# Varying an antibody Fv against SdhE

The target was the FAD assembly factor SdhE from Fusobacteriales.

Target sequence: MKGWIEEYAILRKFIEKYCEEQDKNRLIEILNMKDRFLFKYFVNEFSKLKILNKMTEEELKEYKEKIMIYI

Starting Fv, numbered sequentially along each chain: VH: QVQLVQSGAEVKKPGSSVKVSCKASGYTFTSLFLSWVRQAPGQGLEYLGIILAGDGEANYNEKFKGRVTITADKSTSTAYMELSSLRSEDTAVYYCARLRFFTFKGSKEKDVWGQGTMVTVSS VL: DVVMTQSPLSLPVTLGQPASISCRSSQSVRYGEHLTLLYWFQQRPGQSPRRLIYEVSNRDSGVPDRFSGSGSGTDFTLKISRVEAEDVGVYYCMQGTVRSGTFGQGTKLEIK

Backbone model:
Amino acid sequence: MKGWIEEYAILRKFIEKYCEEQDKNRLIEILNMKDRFLFKYFVNEFSKLKILNKMTEEELKEYKEKIMIYI
Amino acid sequence: QVQLVQSGAEVKKPGSSVKVSCKASGYTFTSLFLSWVRQAPGQGLEYLGIILAGDGEANYNEKFKGRVTITADKSTSTAYMELSSLRSEDTAVYYCARLRFFTFKGSKEKDVWGQGTMVTVSS
Amino acid sequence: DVVMTQSPLSLPVTLGQPASISCRSSQSVRYGEHLTLLYWFQQRPGQSPRRLIYEVSNRDSGVPDRFSGSGSGTDFTLKISRVEAEDVGVYYCMQGTVRSGTFGQGTKLEIK
Repeated sequence: MKGWIEEYAILRKFIEKYCEEQDKNRLIEILNMKDRFLFKYFVNEFSKLKILNKMTEEELKEYKEKIMIYI
Repeated sequence: QVQLVQSGAEVKKPGSSVKVSCKASGYTFTSLFLSWVRQAPGQGLEYLGIILAGDGEANYNEKFKGRVTITADKSTSTAYMELSSLRSEDTAVYYCARLRFFTFKGSKEKDVWGQGTMVTVSS
Repeated sequence: DVVMTQSPLSLPVTLGQPASISCRSSQSVRYGEHLTLLYWFQQRPGQSPRRLIYEVSNRDSGVPDRFSGSGSGTDFTLKISRVEAEDVGVYYCMQGTVRSGTFGQGTKLEIK
């Protein structure tokens, strides 16, 4: 059973809301590989993006609590 | 600027082990993914494995699983690759690298490679 | 296992002329409609390798626009529109993710 359903949904939400169209599809396809090690790689790289500066305080809190724990 | 500096050349006998170090600077070590790649003389590149330095989780090329161990020491910002049961065909230059396998549009970060470590296995 | 086969293995080129390097994978390296994990690396004489192209056709920062990548499925090409002296070296295609990867055997580009 995949233990990352919530984390995937959170990341997909932020990808859809904040990423450029040509990046959205690629990034979603990387997440869909559902590979634990690749997911950690993804979170590490995604957490470096300036789009995090566009998040609301509530969104950033959710991201830090639910997603950044993997890095 | 991110830099990867490797330990010096080694000469080893068959059956022994070698441990190559890779010291990282100019980057937050615990968020670093480091890959190891080797190149036998006159041959092409061969991927060995990768580690997330922060938690020490490593993944290996199946060809080398059981002989290669990749580790990280956070206190010294240094990653290690150890290859056991050495054979003459393990003679190669061993590289550590921060490889980027996918890139977000507009990123200016590049892959970074160590200078390489020659390991010679001879009787 | 995925095998990456390059041709030619040796490529002598006159300065200023185009060069083309082929890479074929033994199975598709397409991981989705928008995701093909195919890369090109350059290794100049006496230097460590560096990546030129990621995901088939995207140049890394600082890579001259005379380098271009193309292809799909199992057949990929690196082109240099006008070879310069600094382009001498060995070129490798690679497929895979951070967990694993497979390099082609390399193509040695030389000025004749």

All structures and binding outcomes here were predicted rather than measured.

## The VH loops and their VL neighbors

The first trial made VH D55E in CDR-H2, where the aspartate formed a salt bridge with target K40. Benchmarked against the starting design, the variant ranked about equally for predicted binding and was set aside. The glutamate kept the bridge and also packed against K40, suggesting that either acid could reach this lysine.

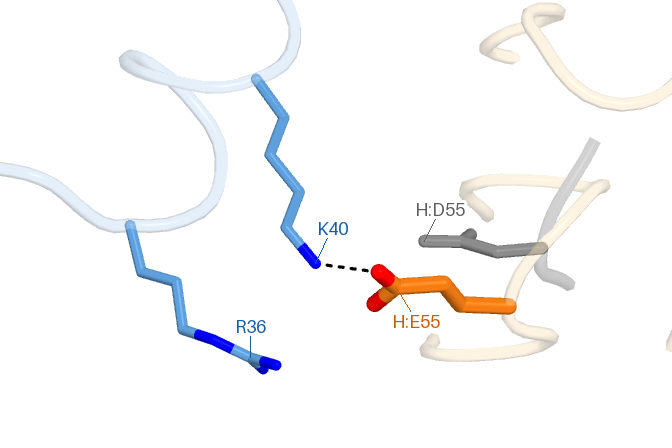
VH D55E is shown with the old side chain in gray, the new one in orange, and target R36 and K40 in blue. These views use one predicted model apiece and draw its polar contacts as dashes; a bond that most other predictions lack is treated as absent in the text.

The second trial paired VH E57N with VH F104D. E57 had touched target F37 and bridged to K40, while F104 lay against target L27, E45, F46 and L49. This pair was predicted to bind far more loosely and was dropped. No reliable pose emerged. Losing a salt bridge or placing a charge among hydrophobic residues could each have been responsible.

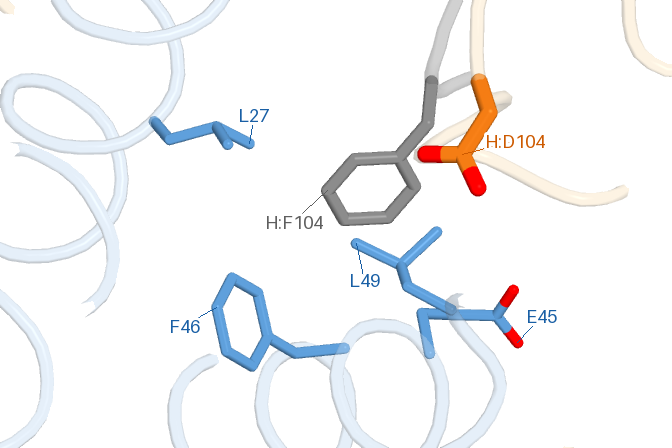
VH F104D is overlaid on the earlier design's pose, beside target L27, E45, F46 and L49.

Next came VH T103S and VL G32S. T103 had a backbone hydrogen bond with target R26, and G32 only grazed target E29. Against the target, the modelled variant performed on par with the starting design, which stayed. S103 kept the backbone bond. S32 packed against and hydrogen-bonded to E29, but VL E33 lost its backbone bond to that glutamate and sat near its like charge, perhaps cancelling the gain.

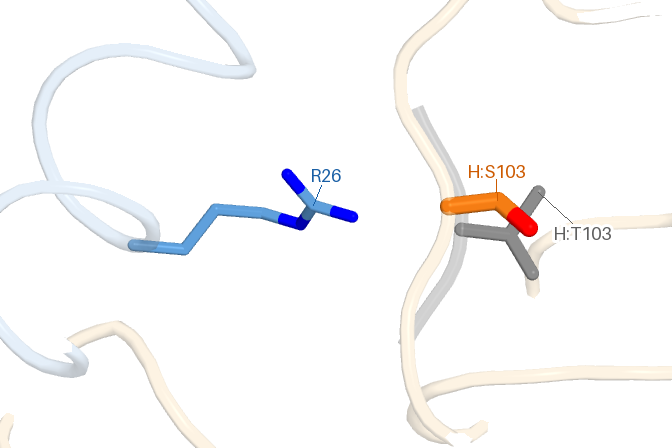
VH T103S is shown with target R26.

The fourth trial combined VH Y27F and VH N59D. Y27 had packed against and hydrogen-bonded to target K48, and N59 rested on target F37. Predicted binding persisted essentially unchanged, and neither mutation was kept. F27 made no stable contact and D59 only brushed F37, so the original contacts probably contributed little.

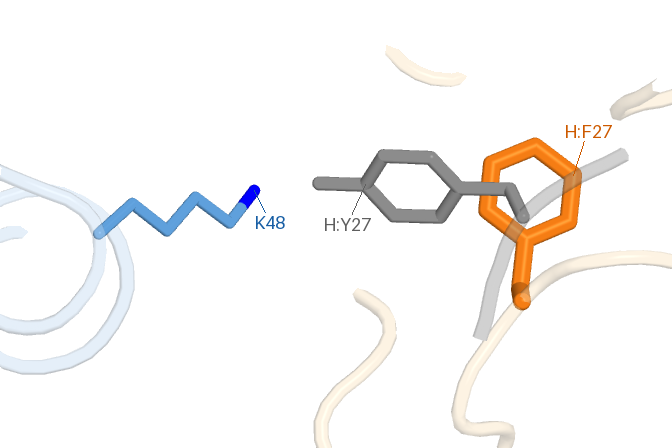
VH Y27F is shown with target K48.

## CDR-H3 and CDR-L1

The fifth trial made VH F104Y and VL Y31I. F104 had contacted target L27, E45, F46 and L49, and Y31 lay on target M33. Compared with the best design so far, still the starting Fv, the variant ranked about equally for predicted binding and was not adopted. Y104 kept target L49 but otherwise shifted to C19 and D23, and VH K105 gained a backbone hydrogen bond to D23. I31 still touched M33. The interface seemed to have traded contacts of similar worth.

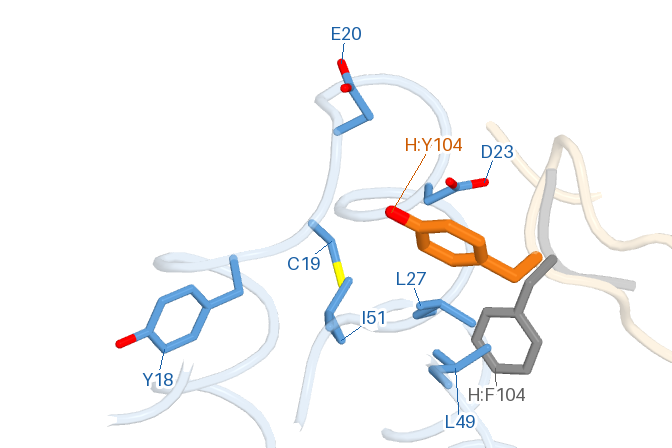
VH F104Y is shown among target residues including C19, D23, L27 and L49.

VH F102W and VL H34D followed. F102 had nestled against target I30, Y41 and F42, while H34 touched target N25, R26 and E29 and hydrogen-bonded to E29. With these mutations, the Fv was expected to bind more loosely, and both were discarded. W102 additionally reached target L27 and E45. D34 retained the N25 contact and a backbone bond to E29, but placed its negative charge beside that glutamate. Repulsion was a plausible cause, though the bulkier tryptophan could not be excluded.

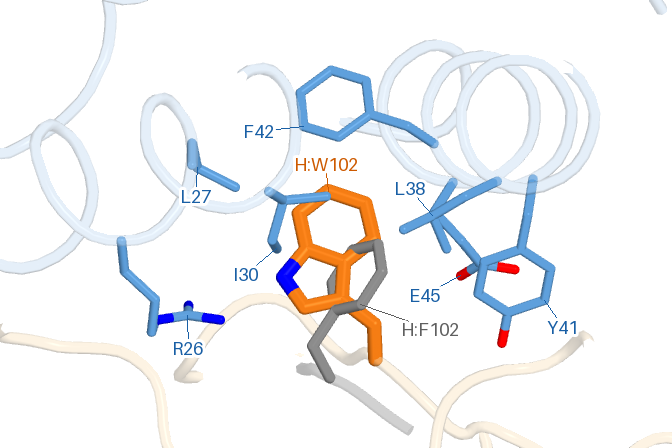
VH F102W is shown with target residues including L27, I30, Y41, F42 and E45.

The seventh trial tested VL Y31L alone, replacing the ring that lay on target M33. In the prediction, it performed on par with the best design so far and was left behind. L31 had no lasting target contact, and packing was lost between VH K105 and target Q22 and between VL R99 and target F37. The tyrosine was apparently dispensable.

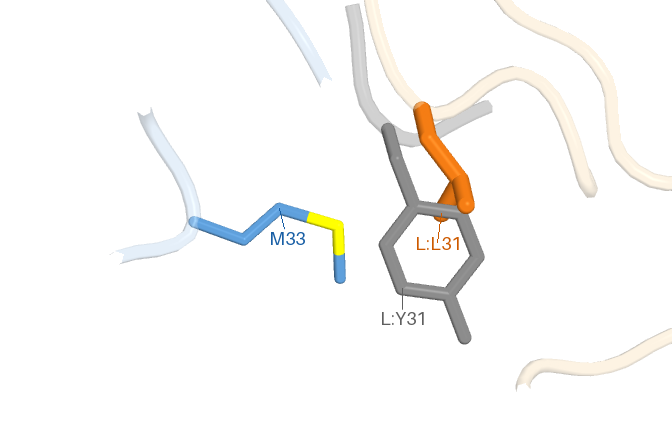
VL Y31L is shown with target M33.

## CDR-H1 and the tip of CDR-H3

VH S31D changed a serine that had a backbone hydrogen bond with target N44. For this variant, computed binding stayed about the same, so the serine remained. D31 made the same bond, as might be expected of a contact that depended little on the side chain.

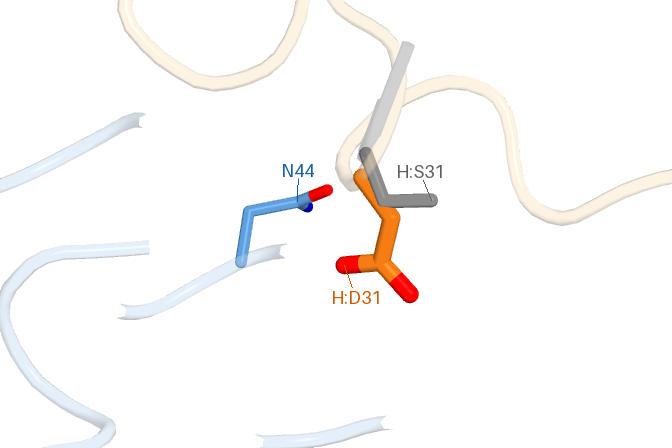
VH S31D is shown with target N44.

The ninth trial made VH F104L, replacing the ring that met target L27, E45, F46 and L49. Benchmarked against the starting design, it ranked higher for predicted binding and became the best design so far. L104 packed against target D23, L27 and L49. VH K105 gained a backbone hydrogen bond to D23, while VL H34 lost its packing with target R26. The K105 bond had also appeared with Y104 without a net benefit, so the likelier explanation was that a compact, nonpolar side chain fitted better against the two target leucines.

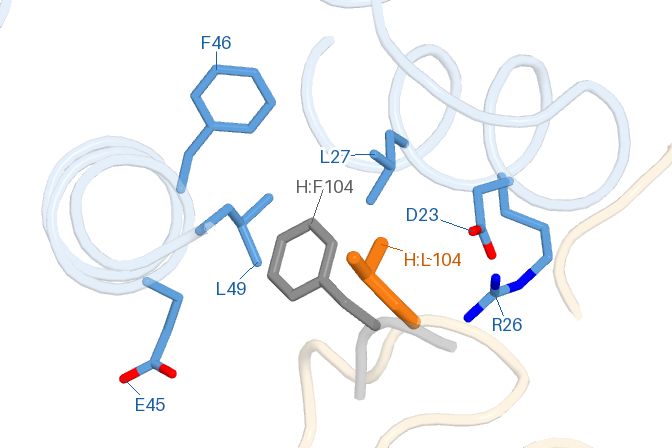
VH F104L is shown with target D23, R26, L27, E45, F46 and L49.

On that background came VH F33R and VL G32L. F33 had packed against target F37, K40, Y41 and N44, whereas G32 scarcely reached target E29. The pair was predicted to bind far more loosely and was rejected. The complex could not be modelled with confidence. Replacing an aromatic ring with a positive charge near K40 may have been costly, but leucine might also have strained the VL loop.

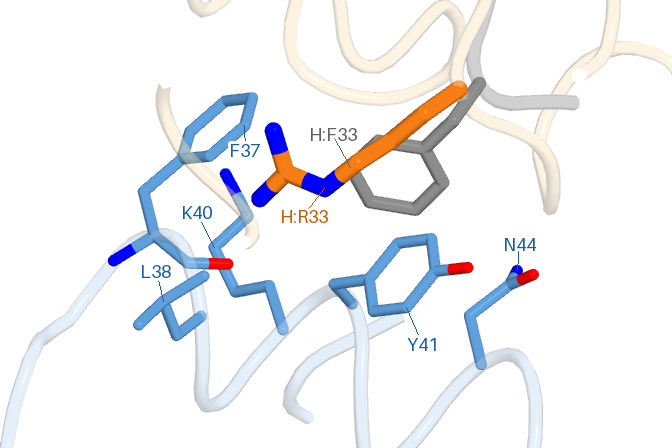
VH F33R is overlaid on the earlier design's pose, beside target F37, L38, K40, Y41 and N44.

## The VL loops and the aromatic center

The eleventh trial joined VL Y31R to VL R99H. Y31 had touched target M33, and R99 lay against target D35 and F37, forming a salt bridge with D35. Against the target, the variant was predicted to perform better than the best design so far, and both mutations were carried forward with VH F104L. R31 still packed against M33, now joined by VL L37. H99 kept the packing of R99 and exchanged the salt bridge for a hydrogen bond. A snugger fit along this stretch may have helped, but neither mutation could be credited alone.

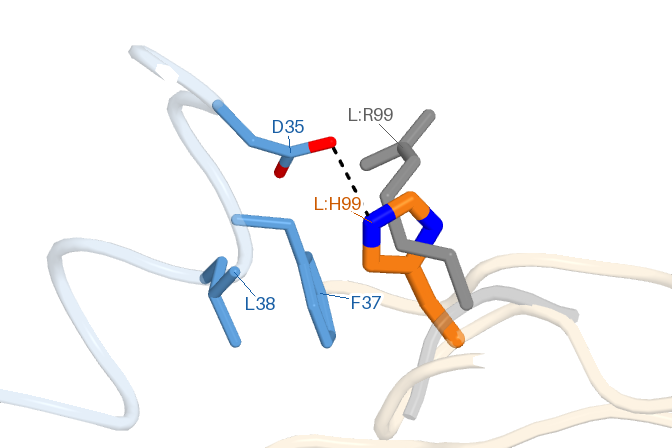
VL R99H is shown with target D35, F37 and L38.

VH F33Y and VH F102Y then added a hydroxyl to each of two rings. F33 had contacted target F37, K40, Y41 and N44, and F102 by now touched target L27, Y41, F42, E45, F46 and L49. Predicted binding deteriorated, so both phenylalanines stayed. Y33 packed only against Y41. Y102 hydrogen-bonded to the F46 backbone and reached target I30, but no longer packed against F46 or L49, and VH L104 lost target L27. The new bond seemingly did not repay the lost packing.

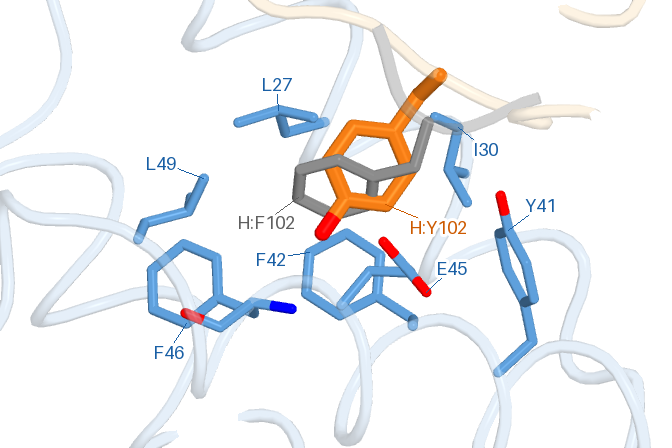
VH F102Y is shown with target L27, I30, Y41, F42, E45, F46 and L49.

VL L35H replaced a leucine that lay against target E29 and I30, with a backbone hydrogen bond to E29. Set against the best design so far, it ranked far lower for predicted binding and was dropped. H35 kept those contacts, packed against target R26 and hydrogen-bonded to its backbone. However, VH F102 exchanged target F46 and L49 for I30, and VL L37 lost target M33. The polar ring may have unsettled its neighbors, although the contacts did not fully explain so large a loss.

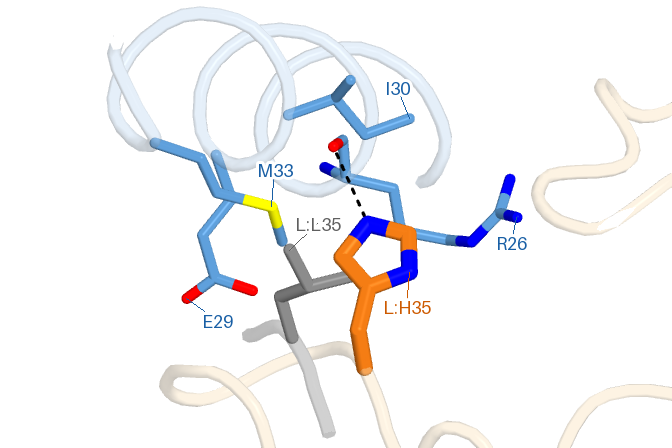
VL L35H is shown with target R26, E29, I30 and M33.

The fourteenth trial made VL R31F and VL H34Y. R31 had rested on target M33, while H34 touched target N25 and E29 and hydrogen-bonded to E29. This Fv was expected to bind more loosely and was not kept. F31 still met M33. Y34 added packing against target R26 but, of the bonds to E29, kept only the backbone one. D34 had lost the same bond, hinting that histidine mattered, though neither replacement was tested alone.

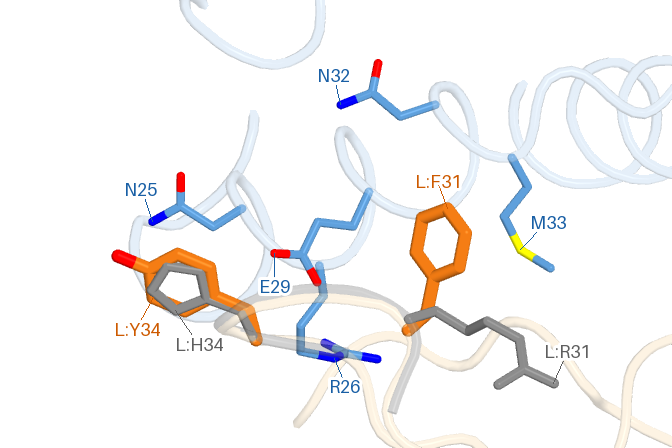
VL H34Y and VL R31F are shown with target N25, R26, E29, N32 and M33.

## CDR-H2 and the base of CDR-H3

The next trial combined VH L52A and VH R100L. L52 by then only skimmed target F37 and K40, and R100 formed a salt bridge with target E45. The modelled variant performed better against the target than the best design so far, and both mutations were kept. A52 packed against F37, L100 only grazed target Y41, and VH F102 lost a backbone hydrogen bond to Y41. Alanine may have let F37 settle closer, but the contacts did not clearly explain the gain or assign it to either mutation.

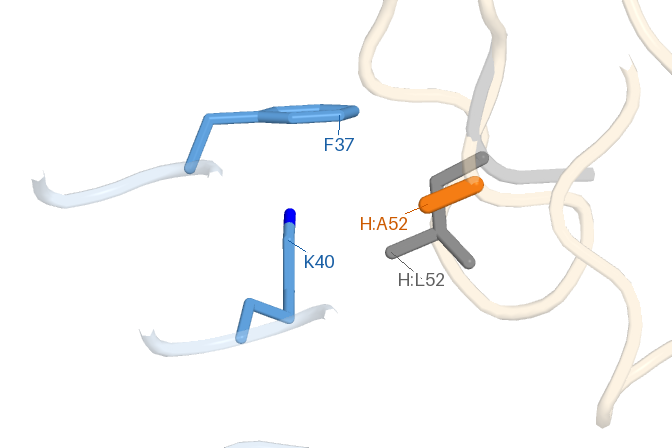
VH L52A is shown with target F37 and K40.

## The whole interface

The best design overall carried VH L52A, R100L and F104L with VL Y31R and R99H. It ranked far above the start for predicted binding.

Final Fv: VH: QVQLVQSGAEVKKPGSSVKVSCKASGYTFTSLFLSWVRQAPGQGLEYLGIIAAGDGEANYNEKFKGRVTITADKSTSTAYMELSSLRSEDTAVYYCARLLFFTLKGSKEKDVWGQGTMVTVSS VL: DVVMTQSPLSLPVTLGQPASISCRSSQSVRRGEHLTLLYWFQQRPGQSPRRLIYEVSNRDSGVPDRFSGSGSGTDFTLKISRVEAEDVGVYYCMQGTVHSGTFGQGTKLEIK

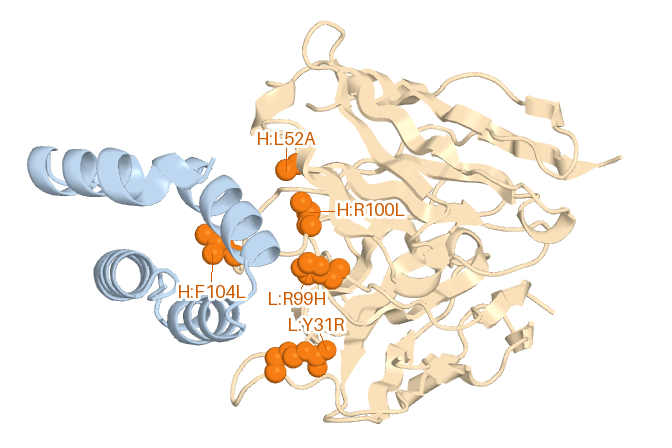
The final complex is shown with the target in pale blue, the Fv in pale orange, and side chains that differ from the start as orange spheres.

The predictions favored a nonpolar center: phenylalanine at VH 33 against target F37 and Y41, phenylalanine at VH 102 against target Y41, F42 and F46, leucine at VH 104 against target L27 and L49, and leucine at VL 35 against target I30. Around it, the preferred design held acids at VH 55 and 57 facing target K40, and a hydrogen-bonding histidine at VL 34 facing target E29. VL R31 with H99, and VH A52 with L100, were favored as pairs. VH 27, 31, 59 and 103 tolerated the modest changes tried.

The clearest mutation to avoid was VL L35H. With less certainty, because they came in pairs, the predictions also disfavored arginine or tyrosine at VH 33, aspartate at VH 104, larger rings at VH 102 and replacement of VL H34.